# An antibody Fv against a CheY-like receiver domain

A histidine at the end of a helix, flanked by leucine and tyrosine, marked this site on a Pseudomonadota response regulator containing a CheY-like receiver domain and an AraC-type DNA-binding domain. All structures and binding effects described here were computed, and none is an experimental finding.

Target: MASPLLLIVDDSKMARMMIAHIVRDLRPDWRLAEAANGAEALTMLEQEPPSLVSMDINMPGMSGLEVAGRIRLHYPEIRIVLCTANIQDAVRKTAEKAGVKFVAKPITPASVARMVALFEE

Starting design: VH: QVQLVQSGAEVKKPGSSVKVSCKASGGSFSKSYVSWVRQAPGQGLEYLGYIIINRGTARYNQKFKGRVTITADKSTSTAYMELSSLRSEDTAVYYCARQPLFEIPGDNSEYWGQGTMVTVSS VL: DVVMTQSPLSLPVTLGQPASISCRSSQSLVPDFEGQFFYWFQQRPGQSPRRLIYKVSNRASGVPDRFSGSGSGTDFTLKISRVEAEDVGVYYCMQEKPGSTTFGQGTKLEIK

Predicted complex (target, then binder):
């Protein structure tokens, strides 16, 4: 049993590439997978559930908040970090109460390093 | 297309165990979860727990966590529910239900077994 | 545990007339983040239950459009715009969350 599998969920290919690149530098032993939307992410979970999920909130169709709820229903052990450009304090506090963590966009080496630290707490 | 067929009725003595089977045909068994629900005569529905087929992970209603065991055999597409230390209050019809793990548009069908009557009497 | 309370428990209705069933949860159901979802089920006499409405307002496959669901937070409603003879049965609300799923007590719909 090996390295964690991180699923990167974001409708921006550039954001997924940036997260993947930085994570490979920080944790070269982690396995990475990508999904461009919520439906694709859920389909991939049906096949091989990850242990870690990086989830963009603002996506067309299902929001990252909706996808996180669906994941949490059946896989409460999966660690989810939400990526957000702008979220009000009340919603952030509700997510943290539920055990879901946030990092701020834009995607940078610092924000991805924080994401990795949150996954490892 | 998808069918769930449950094992036949059982009469049990208090203190014994019962194991009910639920065989699925058609569809993707491994991409689903199977729930167990019971209904005592003249009463409402009561949830027992479920199993996520592709992980083999079971979750239980806390009321039954010490007495219920839910398992699955992917090779036979069969889920099982075993209830131990039976009491007269466990007399009920036991149902299995299968649905996709996530409700994605266009693939959200739910299927129920026919029910299995378990009677616990001395 | 989340307690689901239905009203009324017995609902006699004249054929062709509307029917409405309420369900109240003891705590707010929050689908985003917390994964807490709401459903309606129907059980006709002598049959297995079937899901009518999933995630508050979505009709399951094969459910006629005379059935509709609504609500949020703690208060949820199932409506039947025109009751037909085949609608006789018991209706259950249900909440689903990690580690816990609970049904309401049921509402018996009868034709008077």
């Amino acid at each position: 049993m090996a390295s964690p599998l991180l699923l990167i969920v974001d409708d921006s290919k550039m954001a997924r590439m940036m997260i993947a690149h930085i994570v490979r530098d920080l944790r070269p032993d982690w396995r990475l997978a990508e999904a461009a939307n919520g439906a694709e992410a859920l389909t991939m979970l049906e096949q091989e559930p990850p242990s870690l999920v990086s989830m963009d909130i603002n996506m067309p169709g299902m929001s990252g908040l909706e996808v996180a709820g669906r994941i949490r229903l059946h896989y409460p052990e999966i660690r989810i970090v939400l990526c957000t450009a702008n979220i009000q304090d009340a919603v952030r506090k509700t997510a943290e109460k539920a055990g879901v963590k946030f990092v701020a966009k834009p995607i940078t080496p610092a924000s991805v390093a924080r994401m990795v630290a949150l996954f490892e707490e | 297309q998808v069918q769930l067929v449950q094992s036949g009725a059982e009469v049990k003595k208090p203190g014994s165990s019962v194991k009910v089977s639920c065989k699925a045909s058609g569809g993707s068994f491994s991409k689903s979860y199977v729930s167990w629900v019971r209904q005592a005569p003249g009463q409402g529905l009561e949830y027992l727990g479920y199993i996520i087929i592709n992980r083999g992970t079971a979750r239980y209603n806390q009321k039954f966590k010490g007495r219920v065991t839910i398992t699955a055999d992917k090779s036979t597409s069969t889920a099982y529910m075993e209830l131990s230390s039976l009491r007269s209050e466990d007399t009920a019809v036991y149902y299995c239900a299968r649905q996709p793990l996530f409700e994605i548009p266009g693939d959200n069908s739910e299927y129920w077994g026919q029910g299995t009557m378990v009677t616990v009497s001395s | 545990d989340v307690v689901m309370t239905q009203s009324p428990l017995s609902l006699p209705v004249t054929l062709g007339q509307p029917a409405s069933i309420s369900c109240r949860s003891s705590q707010s159901l929050v689908p985003d983040f917390e994964g807490q979802f709401f459903y309606w089920f129907q059980q006709r006499p002598g049959q297995s239950p079937r899901r009518l409405i999933y995630k508050v307002s979505n009709r399951a496959s094969g459910v006629p459009d005379r059935f509709s669901g609504s609500g949020s937070g703690t208060d949820f409603t199932l409506k039947i715009s025109r009751v037909e003879a085949e609608d006789v049965g018991v209706y259950y609300c249900m909440q689903e969350k990690p580690g816990s799923t609970t049904f309401g007590q049921g509402t018996k719909l009868e034709i008077k």

Binder residues carry HC (heavy chain) or LC (light chain), and unlabelled residues belong to the target. Numbering is sequential along each chain.

## The light-chain aromatics

Trial 1 combined LC p.Phe33Asn and p.Phe37Met. The first ring had rested against Leu65, Ala95 and Ala98, the second against Gly69, Arg70 and Leu73. With these mutations, predicted binding fell sharply. No reliable pose emerged, but losing two aromatic side chains plausibly removed important nonpolar packing.

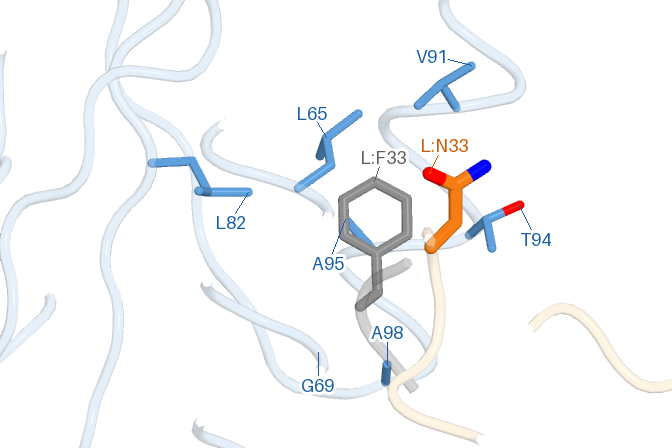
LC p.Phe33Asn overlaid on the earlier pose near Leu65, Ala95 and Ala98, with the old side chain gray, the new orange and the target blue. Each close-up shows one of several predicted models, with close polar atoms joined by dashes; the text follows the consensus of the predictions, so the two can differ.

## Around His74 and Tyr75

Trial 2 made HC p.Tyr33Thr, p.Asn54Leu and p.Arg55Pro, with LC p.Glu96Leu. HC Tyr33 had touched His74, HC Asn54 had hydrogen-bonded to the Glu46 backbone, HC Arg55 had paired with Glu77, and LC Glu96 had met Leu73. Under this variant, the modelled interaction was strongly disfavoured. LC Leu96 still met Leu73, but the new HC residues at most grazed the target, suggesting a loss of support around His74 and Tyr75.

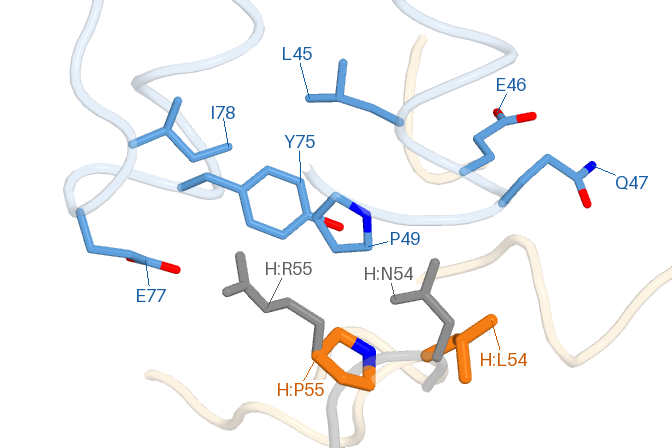
HC p.Asn54Leu and p.Arg55Pro beside Glu46, Tyr75 and Glu77.

## The two glutamates, Glu46 and Glu66

Trial 3 introduced HC p.Pro100Arg and LC p.Gly35Asn. The proline had made no stable contact, and the glycine had only brushed Gly69 and Leu73. This binder was predicted to underperform the starting design. HC Arg100 formed a salt bridge with Glu46, and LC Asn35 hydrogen-bonded to the Glu66 backbone. However, LC Phe37 left Gly69 and Arg70, which may have outweighed those gains.

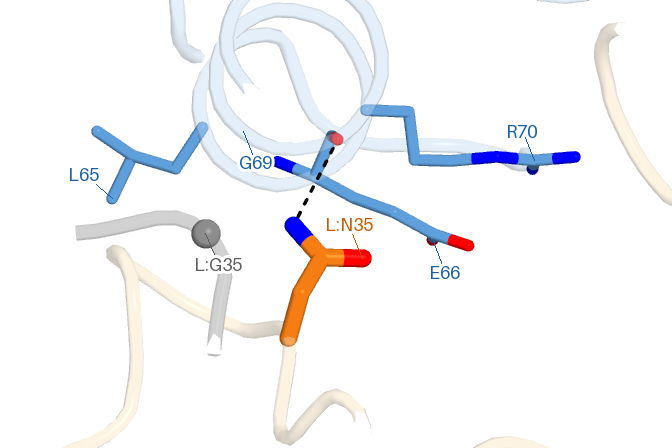
LC p.Gly35Asn near Glu66 and Gly69, with the old binder overlaid on the new pose.

Trial 4 repeated HC p.Pro100Arg and LC p.Gly35Asn, adding HC p.Asn54Leu, at the Glu46 backbone contact, and LC p.Phe38Leu, at a position without stable contact. This variant was expected to bind more tightly than the start, and it became the best design so far.

HC Leu54 lay against Gln47 and Pro49, the new bonds to Glu46 and Glu66 recurred, and LC Phe37 kept Arg70. The difference from trial 3 lay in the two leucines, either or both of which may have helped the loops settle.

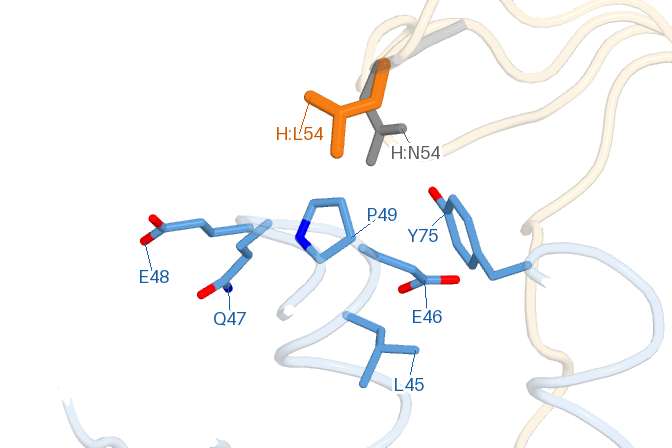
HC p.Asn54Leu beside Glu46, Gln47 and Pro49.

## The nonpolar patches and their rim

Trial 5 combined HC p.Phe102Lys with LC p.Phe33Leu, p.Glu96Gln and p.Pro98Leu. HC Phe102 had nestled among Leu42, Leu45, Ile71 and Tyr75, LC Phe33 had covered the Leu65 patch, and the other two had touched Leu73. With these changes, computed binding dropped steeply. The LC replacements stayed on their patches, while HC Lys102 shifted toward Ala39, Leu42 and Thr43. A charged amine suits a nonpolar hollow poorly, making lysine the likeliest cause, though it was not tested alone.

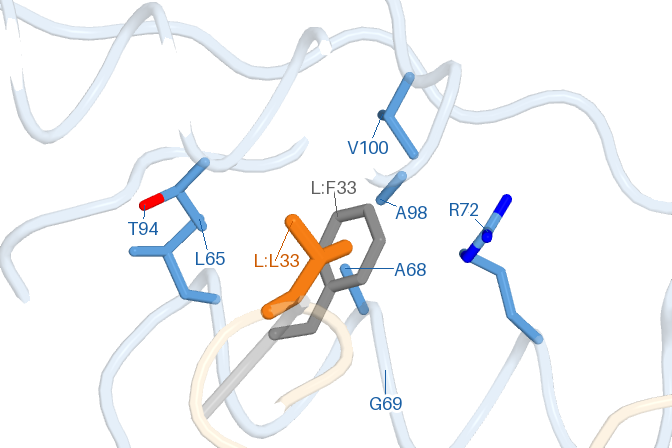
LC p.Phe33Leu among Leu65, Ala68, Ala98 and Val100.

Trial 6 made HC p.Lys31Arg and p.Arg55Thr. The lysine had skimmed Glu46 and Gln47, while the arginine had touched Pro49 and Tyr75 and paired with Glu77. This binder was predicted to outbind the best design so far, and both mutations were carried forward. HC Arg31 formed a salt bridge with Glu46, and HC Thr55 kept the packing without the charge pair. Arginine's broad guanidinium group may have engaged Glu46 more readily than lysine's amine, though either mutation could have contributed.

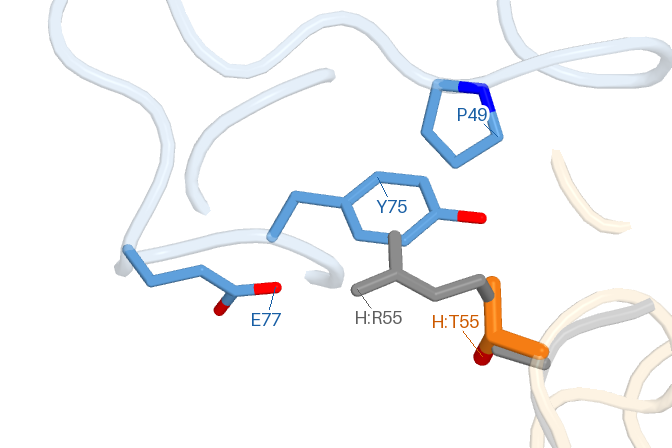
HC p.Arg55Thr beside Pro49, Tyr75 and Glu77.

## The heavy-chain salt bridges

Trial 7 replaced both arginines paired with Glu46, through HC p.Arg31Lys and p.Arg100Ser. Under this variant, the predicted interaction was disfavoured. Both replacements scarcely reached Glu46, and HC Asp107 now lay near it, so attraction probably gave way to some repulsion.

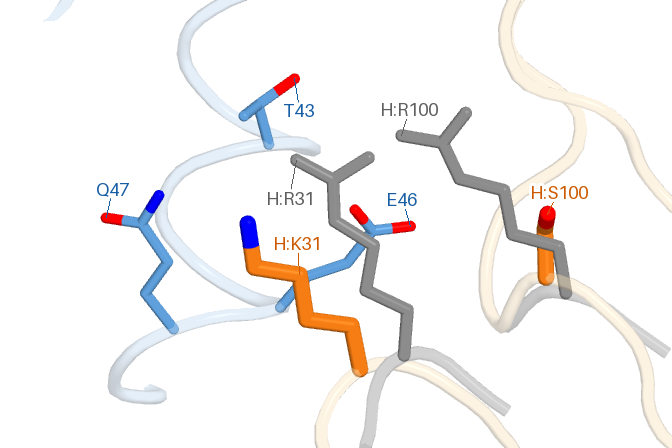
HC p.Arg31Lys and p.Arg100Ser near Thr43, Glu46 and Gln47.

Trial 8 introduced HC p.Tyr33Asn and p.Arg59Tyr. The tyrosine had leaned on His74, and the arginine had engaged the His74 backbone, Pro76 and Glu77. This variant was expected to bind about as well as the best design so far, and it was not kept. HC Asn33 only grazed His74, while HC Tyr59 preserved the backbone hydrogen bond and Pro76 packing. The Glu77 salt bridge therefore seemed dispensable.

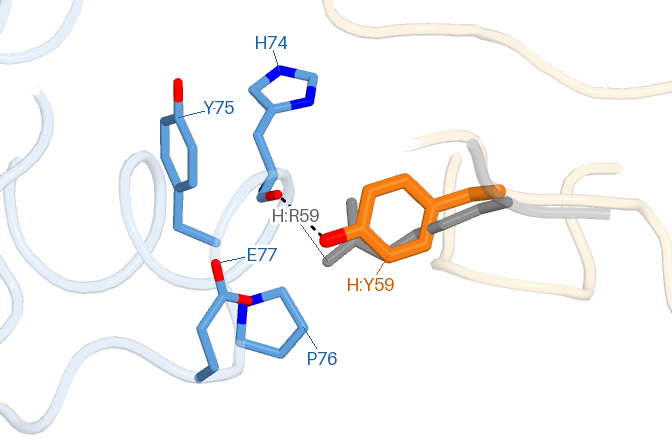
HC p.Arg59Tyr beside His74, Pro76 and Glu77.

## CDR-L1 and the loops facing Glu46

Trial 9 made LC p.Asn35Gly and p.Glu96Leu, where the old residues had contacted Glu66 and Leu73, respectively. With this pair, modelled binding went down. LC Leu96 retained Leu73, but LC Gly35 made no lasting contact, pointing to the lost hydrogen bond and packing at Glu66.

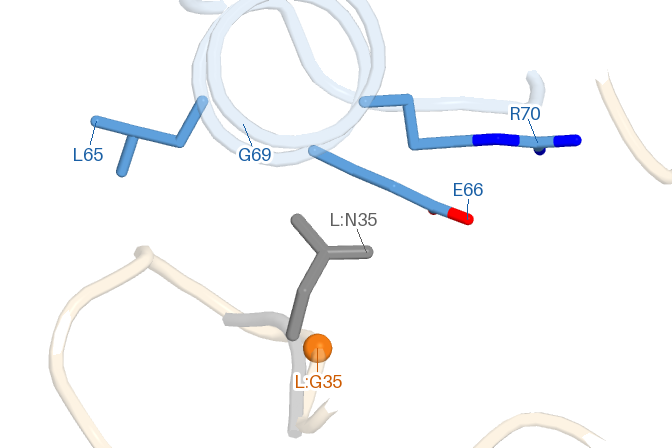
LC p.Asn35Gly near Leu65, Glu66 and Gly69.

Trial 10 combined HC p.Arg31Gly and p.Leu101His. The arginine had paired with Glu46, and the leucine had lain against His74 and Tyr75. This binder was predicted to underperform the best design so far. HC His101 hydrogen-bonded to Glu46, His74 and Tyr75, but HC Gly31 lost the salt bridge and CDR-H2 lost contacts with both rings. The added hydrogen bonds apparently did not repay those losses.

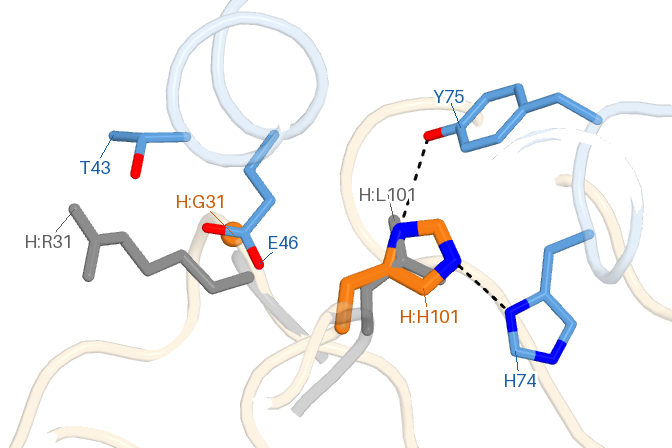
HC p.Leu101His and p.Arg31Gly near Glu46, His74 and Tyr75.

Trial 11 made LC p.Glu34Asp and p.Asn35Gly, replacing hydrogen-bond partners of Ser63 and the Glu66 backbone. Under this variant, the computed interaction was disfavoured. LC Gly35 again lacked stable contact, and LC Asp34 sat against Glu66. Both lost bonds and like-charge repulsion may have mattered.

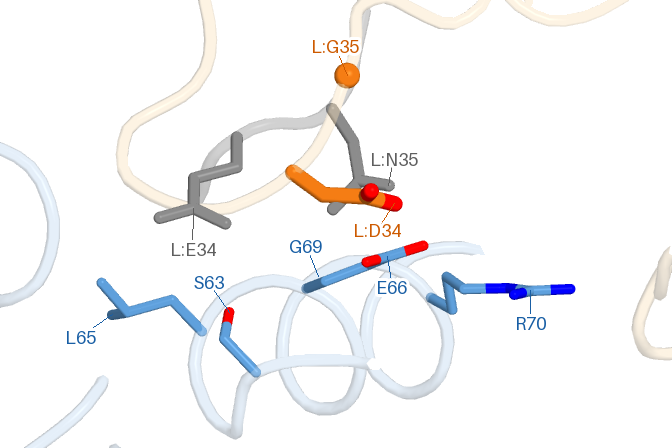
LC p.Glu34Asp and p.Asn35Gly beside Ser63, Leu65 and Glu66.

Trial 12 combined HC p.Arg100Lys with LC p.Asp32Gly, p.Asn35His and p.Pro98Asp. The old residues had contacted Glu46, Arg72, Glu66 and Leu73, respectively, the first two through salt bridges. This variant was expected to bind far less tightly than the best design so far. It could not be placed reliably, so contacts could not explain the drop.

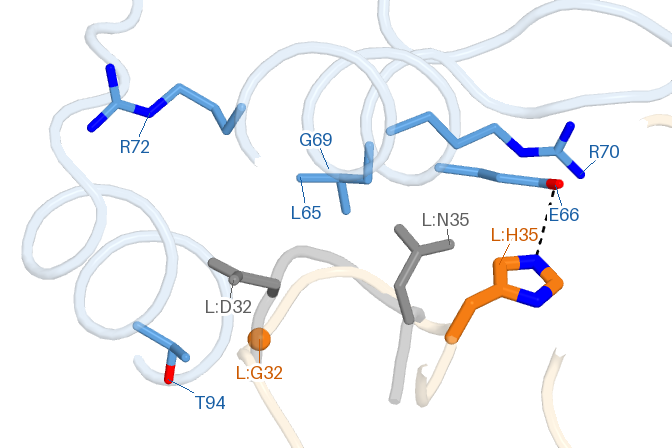
LC p.Asn35His and p.Asp32Gly near Glu66 and Arg72.

Trial 13 introduced HC p.Arg31Ser, at a Glu46 salt bridge, and LC p.Pro31Asn, where proline had brushed Thr94. With these mutations, predicted binding declined. Both new residues made only glancing contacts. As in trials 7 and 10, losing the arginine's charge pair was a plausible cause.

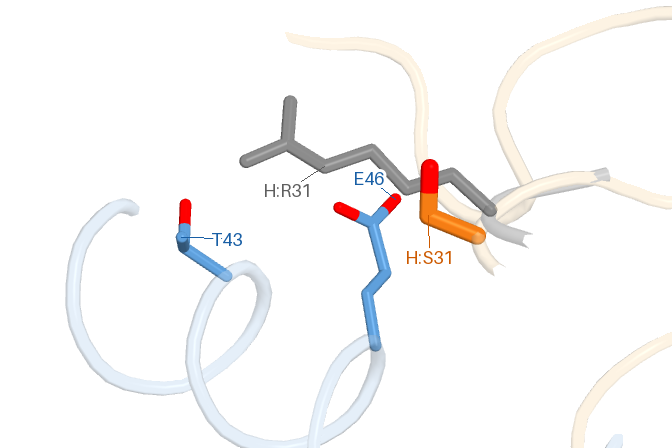
HC p.Arg31Ser beside Thr43 and Glu46.

Trial 14 made HC p.Arg31His, p.Leu54Tyr and p.Leu101His, with LC p.Asn35Arg. The old HC residues had together covered Glu46, Gln47, Pro49, His74 and Tyr75, and the asparagine had held Glu66. This binder was predicted to fall far short of the best design so far. Without a dependable pose, the cause remained unresolved.

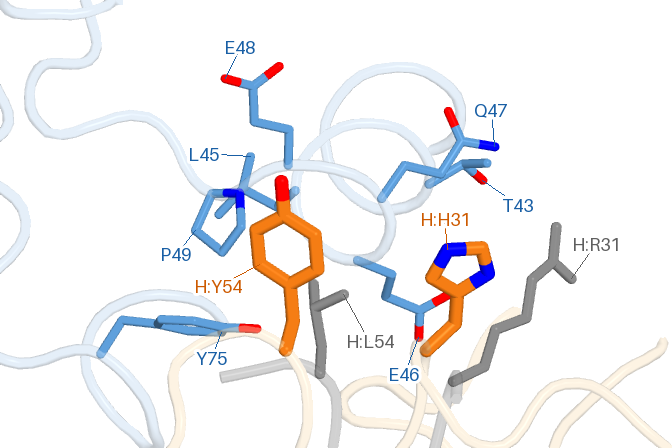
HC p.Leu54Tyr and p.Arg31His near Glu46, Gln47 and Pro49.

## The whole interface

The overall best design came from trial 6 and was predicted, with a confident interface, to bind far better than the start. It carried HC p.Lys31Arg, p.Asn54Leu, p.Arg55Thr and p.Pro100Arg, with LC p.Gly35Asn and p.Phe38Leu.

Final design: VH: QVQLVQSGAEVKKPGSSVKVSCKASGGSFSRSYVSWVRQAPGQGLEYLGYIIILTGTARYNQKFKGRVTITADKSTSTAYMELSSLRSEDTAVYYCARQRLFEIPGDNSEYWGQGTMVTVSS VL: DVVMTQSPLSLPVTLGQPASISCRSSQSLVPDFENQFLYWFQQRPGQSPRRLIYKVSNRASGVPDRFSGSGSGTDFTLKISRVEAEDVGVYYCMQEKPGSTTFGQGTKLEIK

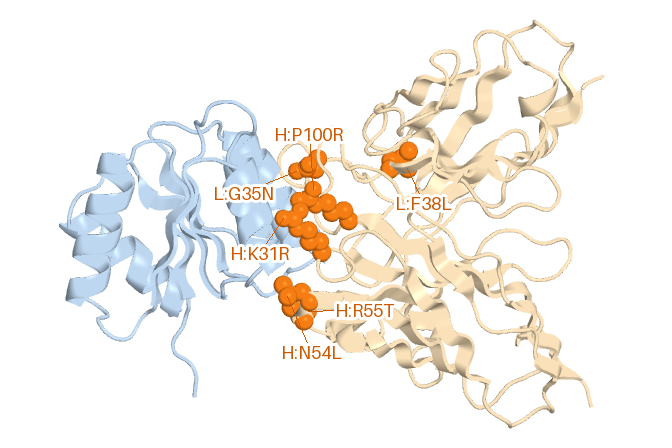
The final complex, with the target pale blue, the binder pale orange and side chains that differ from the start as orange spheres.

The predictions favoured arginines at HC 31 and 100 facing Glu46, and asparagine at LC 35 reaching the Glu66 backbone. The last two improved on the start only alongside leucines at HC 54 and LC 38, and because mutations always came in groups, individual preferences remained inferences. Nonpolar packing rested on HC Phe102 near Leu42 and Leu45, HC Leu101 on His74 and Tyr75, LC Phe33 on Leu65, and LC Phe37 on Arg70 and Leu73. Threonine sufficed at HC 55, and pairing with Glu77 appeared optional.

The predictions argued against polar replacements for HC Phe102 or LC Phe33, proline at HC 55, glycine at LC 35 once the other mutations were in place, and uncompensated acidic groups beside Glu46 or Glu66.